Engineer: The target is a DUF6894 domain-containing protein from Bradyrhizobium: MALYYFDTRDNDYFVPDDIGVEIATFDQVKLAASQAMADFAKDVLPGSVVRILSIEVRDSSGPVLRVVLRFEIEHQLAH

The starting antibody Fv, numbered sequentially along each chain, is: VH: QVQLVQSGAEVKKPGSSVKVSCKASGGTRTGWLVSWVRQAPGQGLEYLGYIISTYNSANYNEKFKGRVTITADKSTSTAYMELSSLRSEDTAVYYCARGDLDSRYEPLVMAVWGQGTMVTVSS VL: DVVMTQSPLSLPVTLGQPASISCRSSQSLLPSFGHTLLNWFQQRPGQSPRRLIYKASNRSSGVPDRFSGSGSGTDFTLKISRVEAEDVGVYYCMQTVQKPWTFGQGTKLEIK

Co-folded model of the target and the binder:
Amino acid sequence: MALYYFDTRDNDYFVPDDIGVEIATFDQVKLAASQAMADFAKDVLPGSVVRILSIEVRDSSGPVLRVVLRFEIEHQLAH
Amino acid sequence: QVQLVQSGAEVKKPGSSVKVSCKASGGTRTGWLVSWVRQAPGQGLEYLGYIISTYNSANYNEKFKGRVTITADKSTSTAYMELSSLRSEDTAVYYCARGDLDSRYEPLVMAVWGQGTMVTVSS
Amino acid sequence: DVVMTQSPLSLPVTLGQPASISCRSSQSLLPSFGHTLLNWFQQRPGQSPRRLIYKASNRSSGVPDRFSGSGSGTDFTLKISRVEAEDVGVYYCMQTVQKPWTFGQGTKLEIK
Repeated sequence: MALYYFDTRDNDYFVPDDIGVEIATFDQVKLAASQAMADFAKDVLPGSVVRILSIEVRDSSGPVLRVVLRFEIEHQLAH
Repeated sequence: QVQLVQSGAEVKKPGSSVKVSCKASGGTRTGWLVSWVRQAPGQGLEYLGYIISTYNSANYNEKFKGRVTITADKSTSTAYMELSSLRSEDTAVYYCARGDLDSRYEPLVMAVWGQGTMVTVSS
Repeated sequence: DVVMTQSPLSLPVTLGQPASISCRSSQSLLPSFGHTLLNWFQQRPGQSPRRLIYKASNRSSGVPDRFSGSGSGTDFTLKISRVEAEDVGVYYCMQTVQKPWTFGQGTKLEIK
């Protein structure tokens, strides 16, 4: 078990995780980061046109994993 | 606006268990921290623990470890706190609380509170 | 555990006068990310608690500007610039820097 922090970034807006989560394995950290990104995207993407989100996971020694979502709505016009 | 609605008051005998529910409505947030706090009659606030539903990760005040179980059901937007081996000193109002709607900034702490659930433990 | 000690525990105040509540922690609440995770709550008689202040000095939405928080390290203060009748209740500080999270014992504000 180790303590991991799941910081969020929304374009230039950064929010550190002040709580943390105890997780046993790195596979579980990857799953947790993916679930955090799914929740984050659901909360902020509706109504967006262009957005870059990341979950930046760290432990006491520093960064360990980064999950990035690049979102864009491209309008397609007929000629 | 998020509202937290708790289950109704309970009268319990010593040695039994109680499970209090906390249902969120009106909000769209998917990853939550739900905290549990109690208040004995005429006393201050006492922290029990929290759950982060995104990770199904709970943290408990060590004073209550072994007697408190905190869980969440994301499909019903409901958190639960169960206290076992009840004693008369567990008589209290039990509150749930969570972060506010703008909590991207702070995933924390106790911005929105439930109405409280009175648990009375008596012979 | 971090012990949070409030003073005074009872605070009679005349309407329209300022009030000040102290909260001291048994350990420094120095932030690792520049945020001092110290909160203030108000509990009016017969009501659930309400968050007033987060991160030592930030007012929660809908909280009047007569409430302010300050402090760092081990010493924190909640101030009410002009006490109103609706301010009657019990005020709690709470730290979320170190687990378990802990409350102060409360300060009961009453109108003289």

Analyst: All structures and binding effects here are computed predictions, not experimental measurements.

Engineer: What does the first trial, VL F33->N/S60->D, do?

Analyst: Predicted binding is greatly improved, and this becomes the reference. In CDR-L1, F33 rests against target P16 and R58. N33 keeps the P16 contact and hydrogen-bonds to target D18, R58 and the D17 backbone, while VL H35 gains a bond to D18. An amide seems to suit this charged patch better than a phenyl ring. VL position 60 has no lasting contact either way, though neither mutation is tested alone.

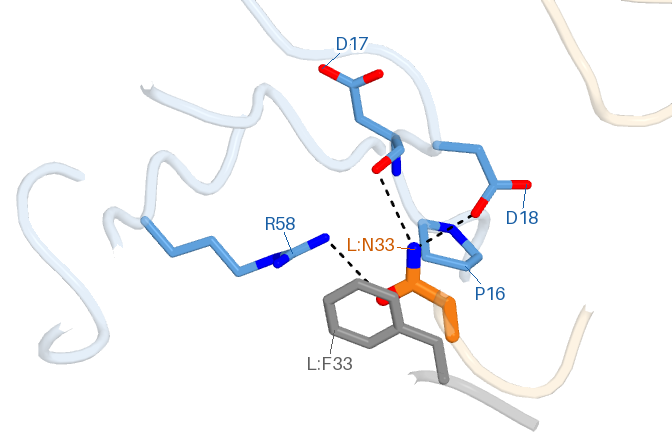
VL F33->N beside target P16, D17, D18 and R58, with the old side chain gray, the new one orange and the target's residues blue. Here and below, any dashes link polar atoms that lie close in one sampled model; only those that persist from model to model count as bonds in the text.

Engineer: How about VH R29->Q/Y55->D?

Analyst: That is predicted to be severely damaging. In the reference, R29 in CDR-H1 touches target D43, and Y55 in CDR-H2 covers target F6, V21, A32 and A36. The variant cannot be placed reliably, so its contacts are unknown, but a carboxylate is probably a poor match for that hydrophobic patch.

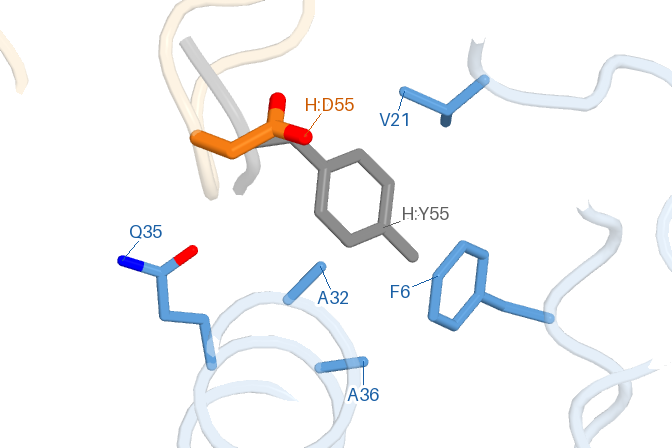
VH Y55->D, overlaid on the reference pose, with target F6, V21, A32, Q35 and A36.

Engineer: And VL P31->N/D60->S?

Analyst: This is expected to help, and both mutations carry forward. P31 in CDR-L1 makes no stable contact, whereas N31 hydrogen-bonds to target D18, offering the carboxylate a donor that proline lacks. VL position 60 returns to serine, still without engaging the target.

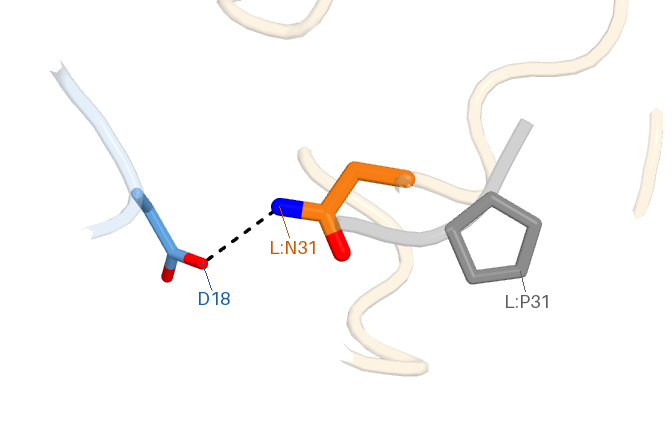
VL P31->N beside target D18.

Engineer: What happens with VH I52->L/D102->Y?

Analyst: Predicted binding is improved, giving a new reference. D102 in CDR-H3 only grazes target V44, but Y102 lies against target T8, D39, F40 and D43. The ring plausibly fills space while removing a negative charge near an acidic helix. The VH G31 backbone also gains a hydrogen bond to target D43, and VH R104 to the target D10 backbone. Either residue at VH 52 just brushes target I19, G20 and V21, so its share is unclear.

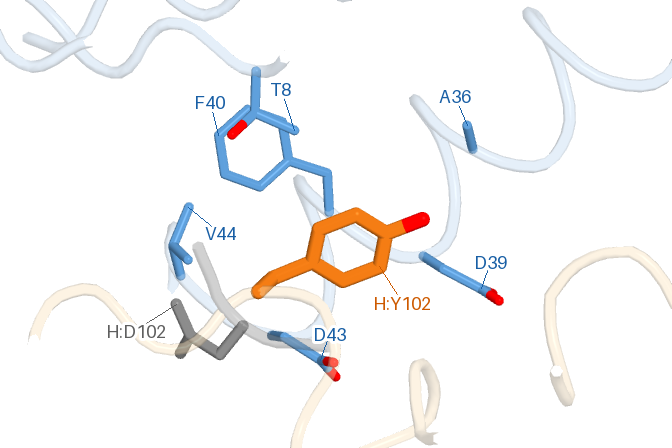
VH D102->Y among target T8, D39, F40, D43 and V44.

Engineer: How does VH T54->H/Y55->S fare?

Analyst: It is expected to hurt. T54 in CDR-H2 contacts target Q35, A36 and D39, hydrogen-bonding to D39. H54 meets target F6 and A36 and loses that bond, while S55 hardly reaches the hydrophobic surface that tyrosine covers. Either loss could matter, and new contacts from VH Y50 and L52 apparently do not compensate.

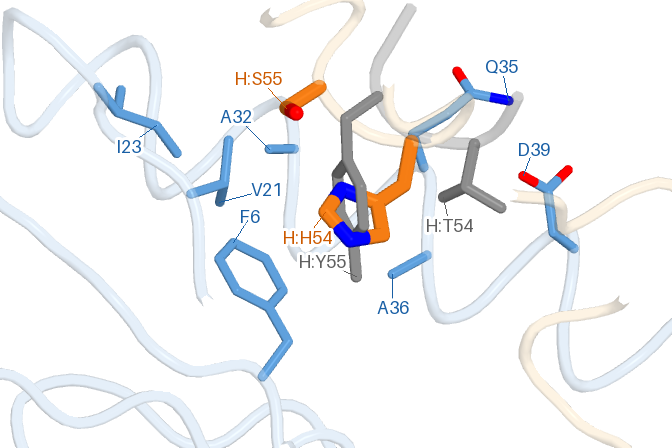
VH T54->H/Y55->S with target F6, V21, A32, Q35, A36 and D39.

Engineer: What about VH R29->K/VL K99->R?

Analyst: Predicted binding is essentially unchanged, so the reference stays. Like arginine, VH K29 touches target D43 and bonds to its backbone. VL R99 in CDR-L3 preserves lysine's hydrogen bond to the target I19 backbone. Both swaps keep a long, positively charged donor.

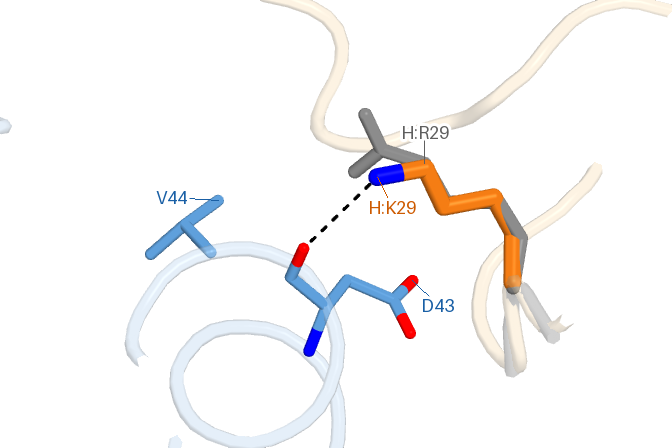
VH R29->K near target D43 and V44.

Engineer: And VH Y50->E/R104->G?

Analyst: Predicted binding is sharply reduced. Y50 in CDR-H2 leans on target I19, a contact E50 lacks. R104 in CDR-H3 bonds to the target D10 backbone and engages target Y13, while G104 merely skims target V15. The binder shifts, and VH R29 and T30 lose contacts. Both mutations make the binder more negative, which may be unfavorable against this acidic site.

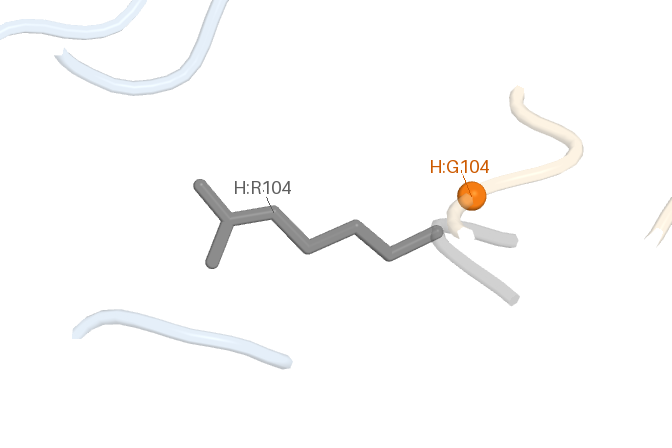
VH R104->G, with the reference binder overlaid on the variant's pose and no target residue near enough to draw.

Engineer: What does VH T28->R/Y50->N give?

Analyst: The pair is predicted to be damaging. R28 in CDR-H1 turns a glancing contact with target D43 into a salt bridge, but VH R29 lets go of D43 and VH T30 of target K42. N50 also loses tyrosine's contact with target I19. The bridge may simply displace existing interactions.

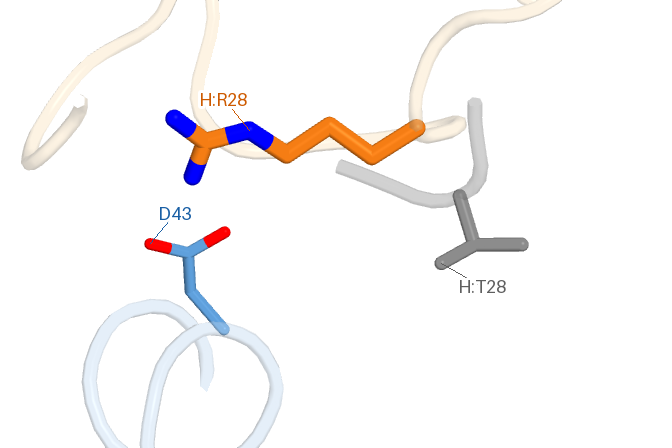
VH T28->R beside target D43.

Engineer: How about VH T30->I/T54->V?

Analyst: Predicted binding is reduced. The T30 hydroxyl in CDR-H1 bonds to target D39 and D43, and that of T54 to D39. Isoleucine and valine stay against the helix, but their side chains cannot hydrogen-bond. Losing polar partners for these aspartates is a likely cost, though this trial cannot say at which position.

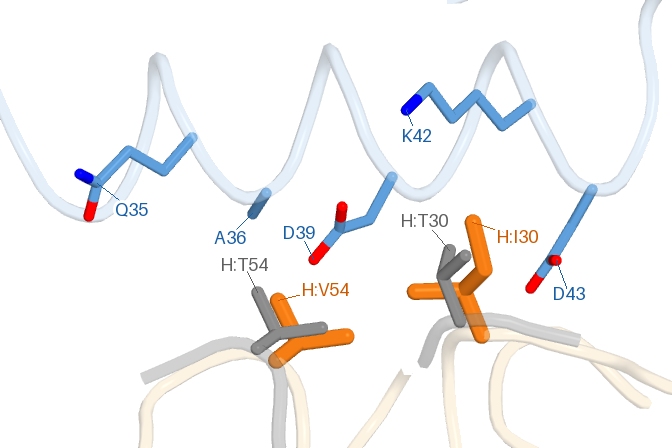
VH T30->I/T54->V with target Q35, A36, D39, K42 and D43.

Engineer: And VH R29->N/VL K99->F?

Analyst: This is predicted to be tolerated, without a gain. VH N29 still touches target D43 but drops the bond to its backbone. VL F99 loses the bond to the target I19 backbone, and VH L33 also leaves I19. Those interactions appear dispensable here.

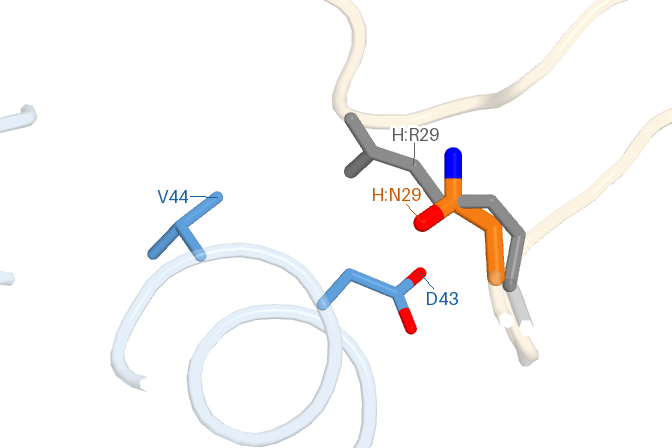
VH R29->N near target D43 and V44.

Engineer: What comes of VH Y50->R/Y102->I?

Analyst: These mutations are expected to hurt. R50 trades contact with target I19 for a bond to the target G20 backbone. I102 keeps target T8 and F40 and adds A36, but no longer reaches D39 or D43. The binder also moves and CDR-H1 contacts rearrange, so the cost is hard to assign.

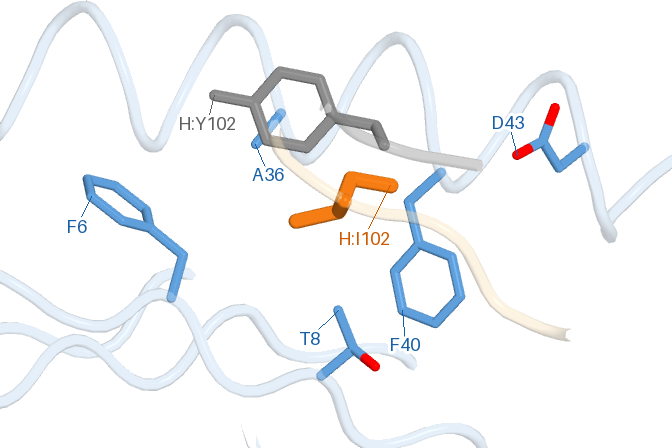
VH Y102->I with target F6, T8, A36, F40 and D43, the reference binder overlaid on the variant's pose.

Engineer: How does VH R29->K/Y55->F compare?

Analyst: Predicted binding is about the same. K29 again holds target D43, and F55 covers target F6, V21, A32 and A36 just as tyrosine does. That suggests the ring matters at VH 55 and its hydroxyl is optional.

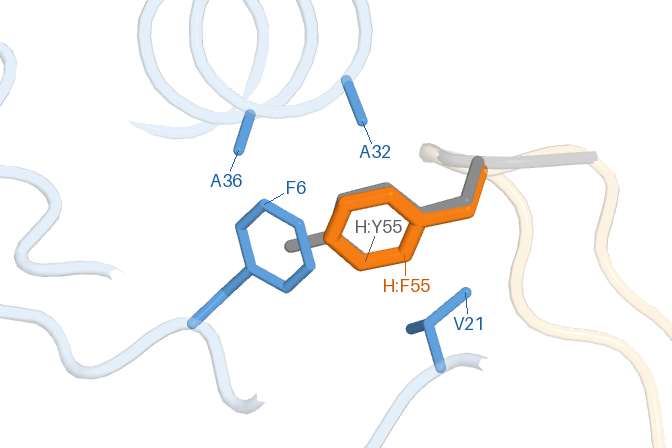
VH Y55->F among target F6, V21, A32 and A36.

Engineer: What about VH T30->Y/L33->M?

Analyst: The expected effect is neutral. Y30 loses threonine's side-chain hydrogen bonds but lies along target D39, K42 and D43, its backbone still bonded to D43. M33 touches target I19 as leucine does, although VH L108 loses that contact. The T30 hydroxyl thus looks replaceable, perhaps when a larger contact surface makes up for it.

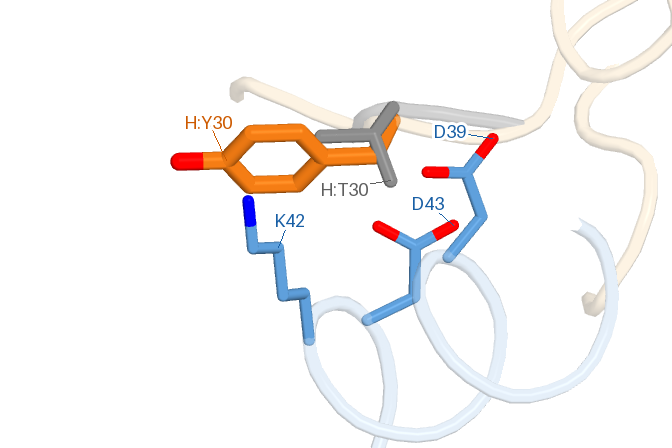
VH T30->Y beside target D39, K42 and D43.

Engineer: And VH Y102->I/VL H35->F?

Analyst: That is expected to hurt badly. Of tyrosine's target partners, VH I102 keeps only F40. VL F35 in CDR-L1 stays on target P16 but loses histidine's contact and hydrogen bond with target D18. Bonds from VH R29, G31 and R104 disappear too. Loosening both chains at once may explain the size of the drop.

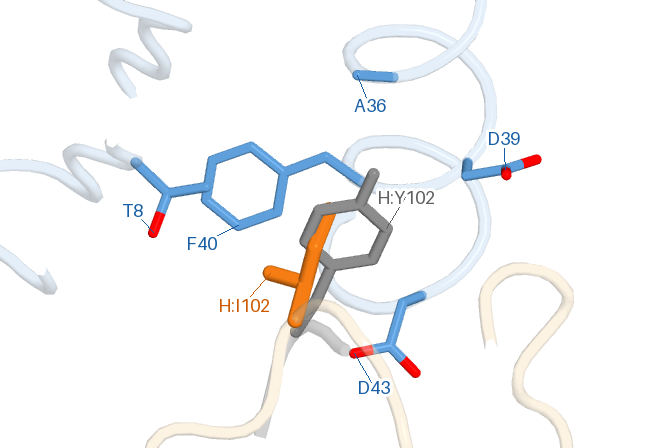
VH Y102->I with target T8, A36, D39, F40 and D43.

Engineer: What does VH R104->N/VL L37->R do?

Analyst: It leaves predicted binding roughly unchanged. VH N104 retains target Y13 and loses the bond to the target D10 backbone, but also removes a positive charge near target R51. VL R37 in CDR-L1 adds a salt bridge to target D18, which leucine only touches. Gains and losses may cancel.

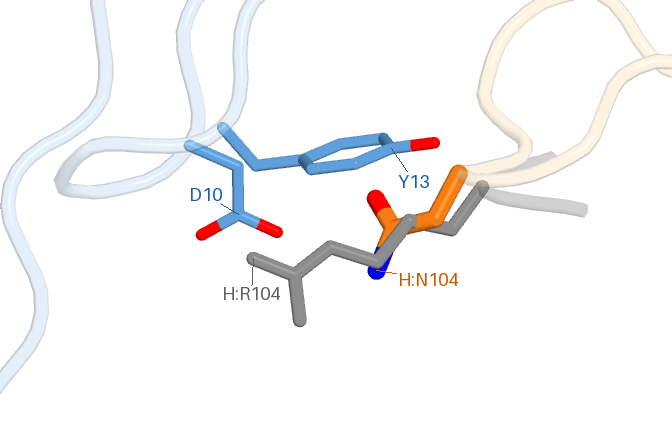
VH R104->N near target D10 and Y13.

Engineer: How about VH Y55->F/Y102->F?

Analyst: Together they are predicted to be tolerated, with no advantage. F55 keeps its hydrophobic partners. F102 holds target T8, D39 and F40 and exchanges D43 for A36, while VH T54 slips off target Q35. Neither tyrosine seems to need its hydroxyl.

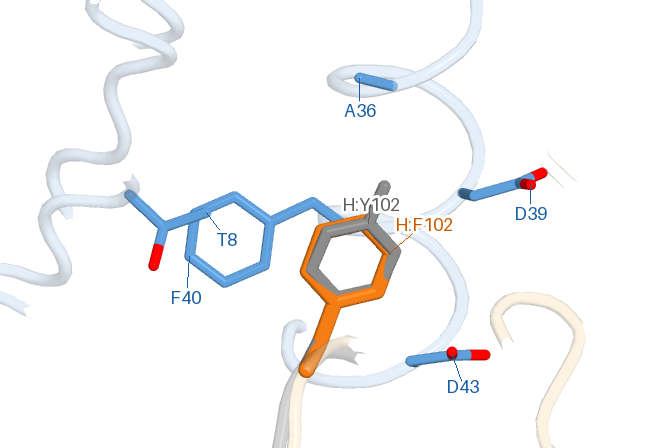
VH Y102->F among target T8, A36, D39, F40 and D43.

Engineer: And VH R29->K/VL S32->I?

Analyst: Predicted binding holds level. VH K29 preserves the contacts with target D43. VL I32 in CDR-L1 reaches target Y5, where serine has no regular partner, while VH L108 loses target I19. The added contact brings no evident net benefit.

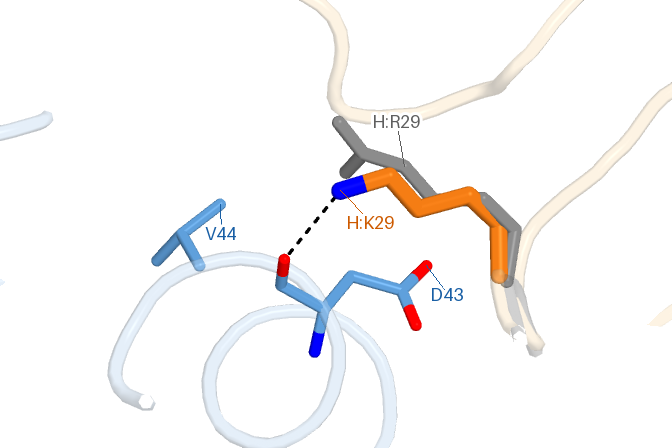
VH R29->K beside target D43 and V44.

Engineer: Which design is best overall?

Analyst: The reference from the fourth trial, carrying VH I52->L/D102->Y and VL P31->N/F33->N. Its predicted binding is greatly improved over the start, and its interface is modelled with confidence.

Its sequence is: VH: QVQLVQSGAEVKKPGSSVKVSCKASGGTRTGWLVSWVRQAPGQGLEYLGYILSTYNSANYNEKFKGRVTITADKSTSTAYMELSSLRSEDTAVYYCARGDLYSRYEPLVMAVWGQGTMVTVSS VL: DVVMTQSPLSLPVTLGQPASISCRSSQSLLNSNGHTLLNWFQQRPGQSPRRLIYKASNRSSGVPDRFSGSGSGTDFTLKISRVEAEDVGVYYCMQTVQKPWTFGQGTKLEIK

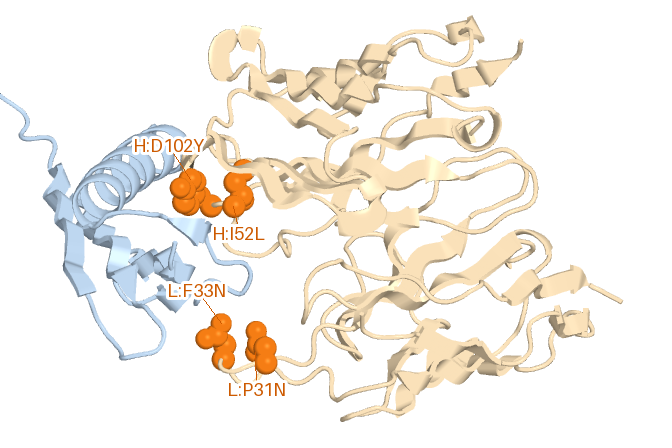
The whole final complex, with the target pale blue, the binder pale orange and side chains that differ from the start as orange spheres.

Engineer: What does this target want from a binder?

Analyst: Because mutations come in pairs, single-position preferences are inferences. The predictions favor hydrogen-bond donors around target D18, supplied by VL N31, N33 and H35. They also favor aromatic rings, tyrosine or phenylalanine, at VH 55 over target F6, V21, A32 and A36, and at VH 102 against target T8, D39 and F40.

VH Y50, which surrounds target I19 together with VH L33, VH L108 and VL W101, looks worth keeping, as does VH T54 with its bond to target D39. Every trial replacing either reduces predicted binding. VH T30, G31 and framework K74 also engage the aspartates of the target helix, while VH 29 and VL 99 accept varied side chains.

The predictions argue against adding acidic residues at this already acidic site, trading the interface rings of VH for nonaromatic side chains, and removing donors to target D18. A new salt bridge or hydrophobic contact need not improve predicted binding when neighboring contacts are lost with it.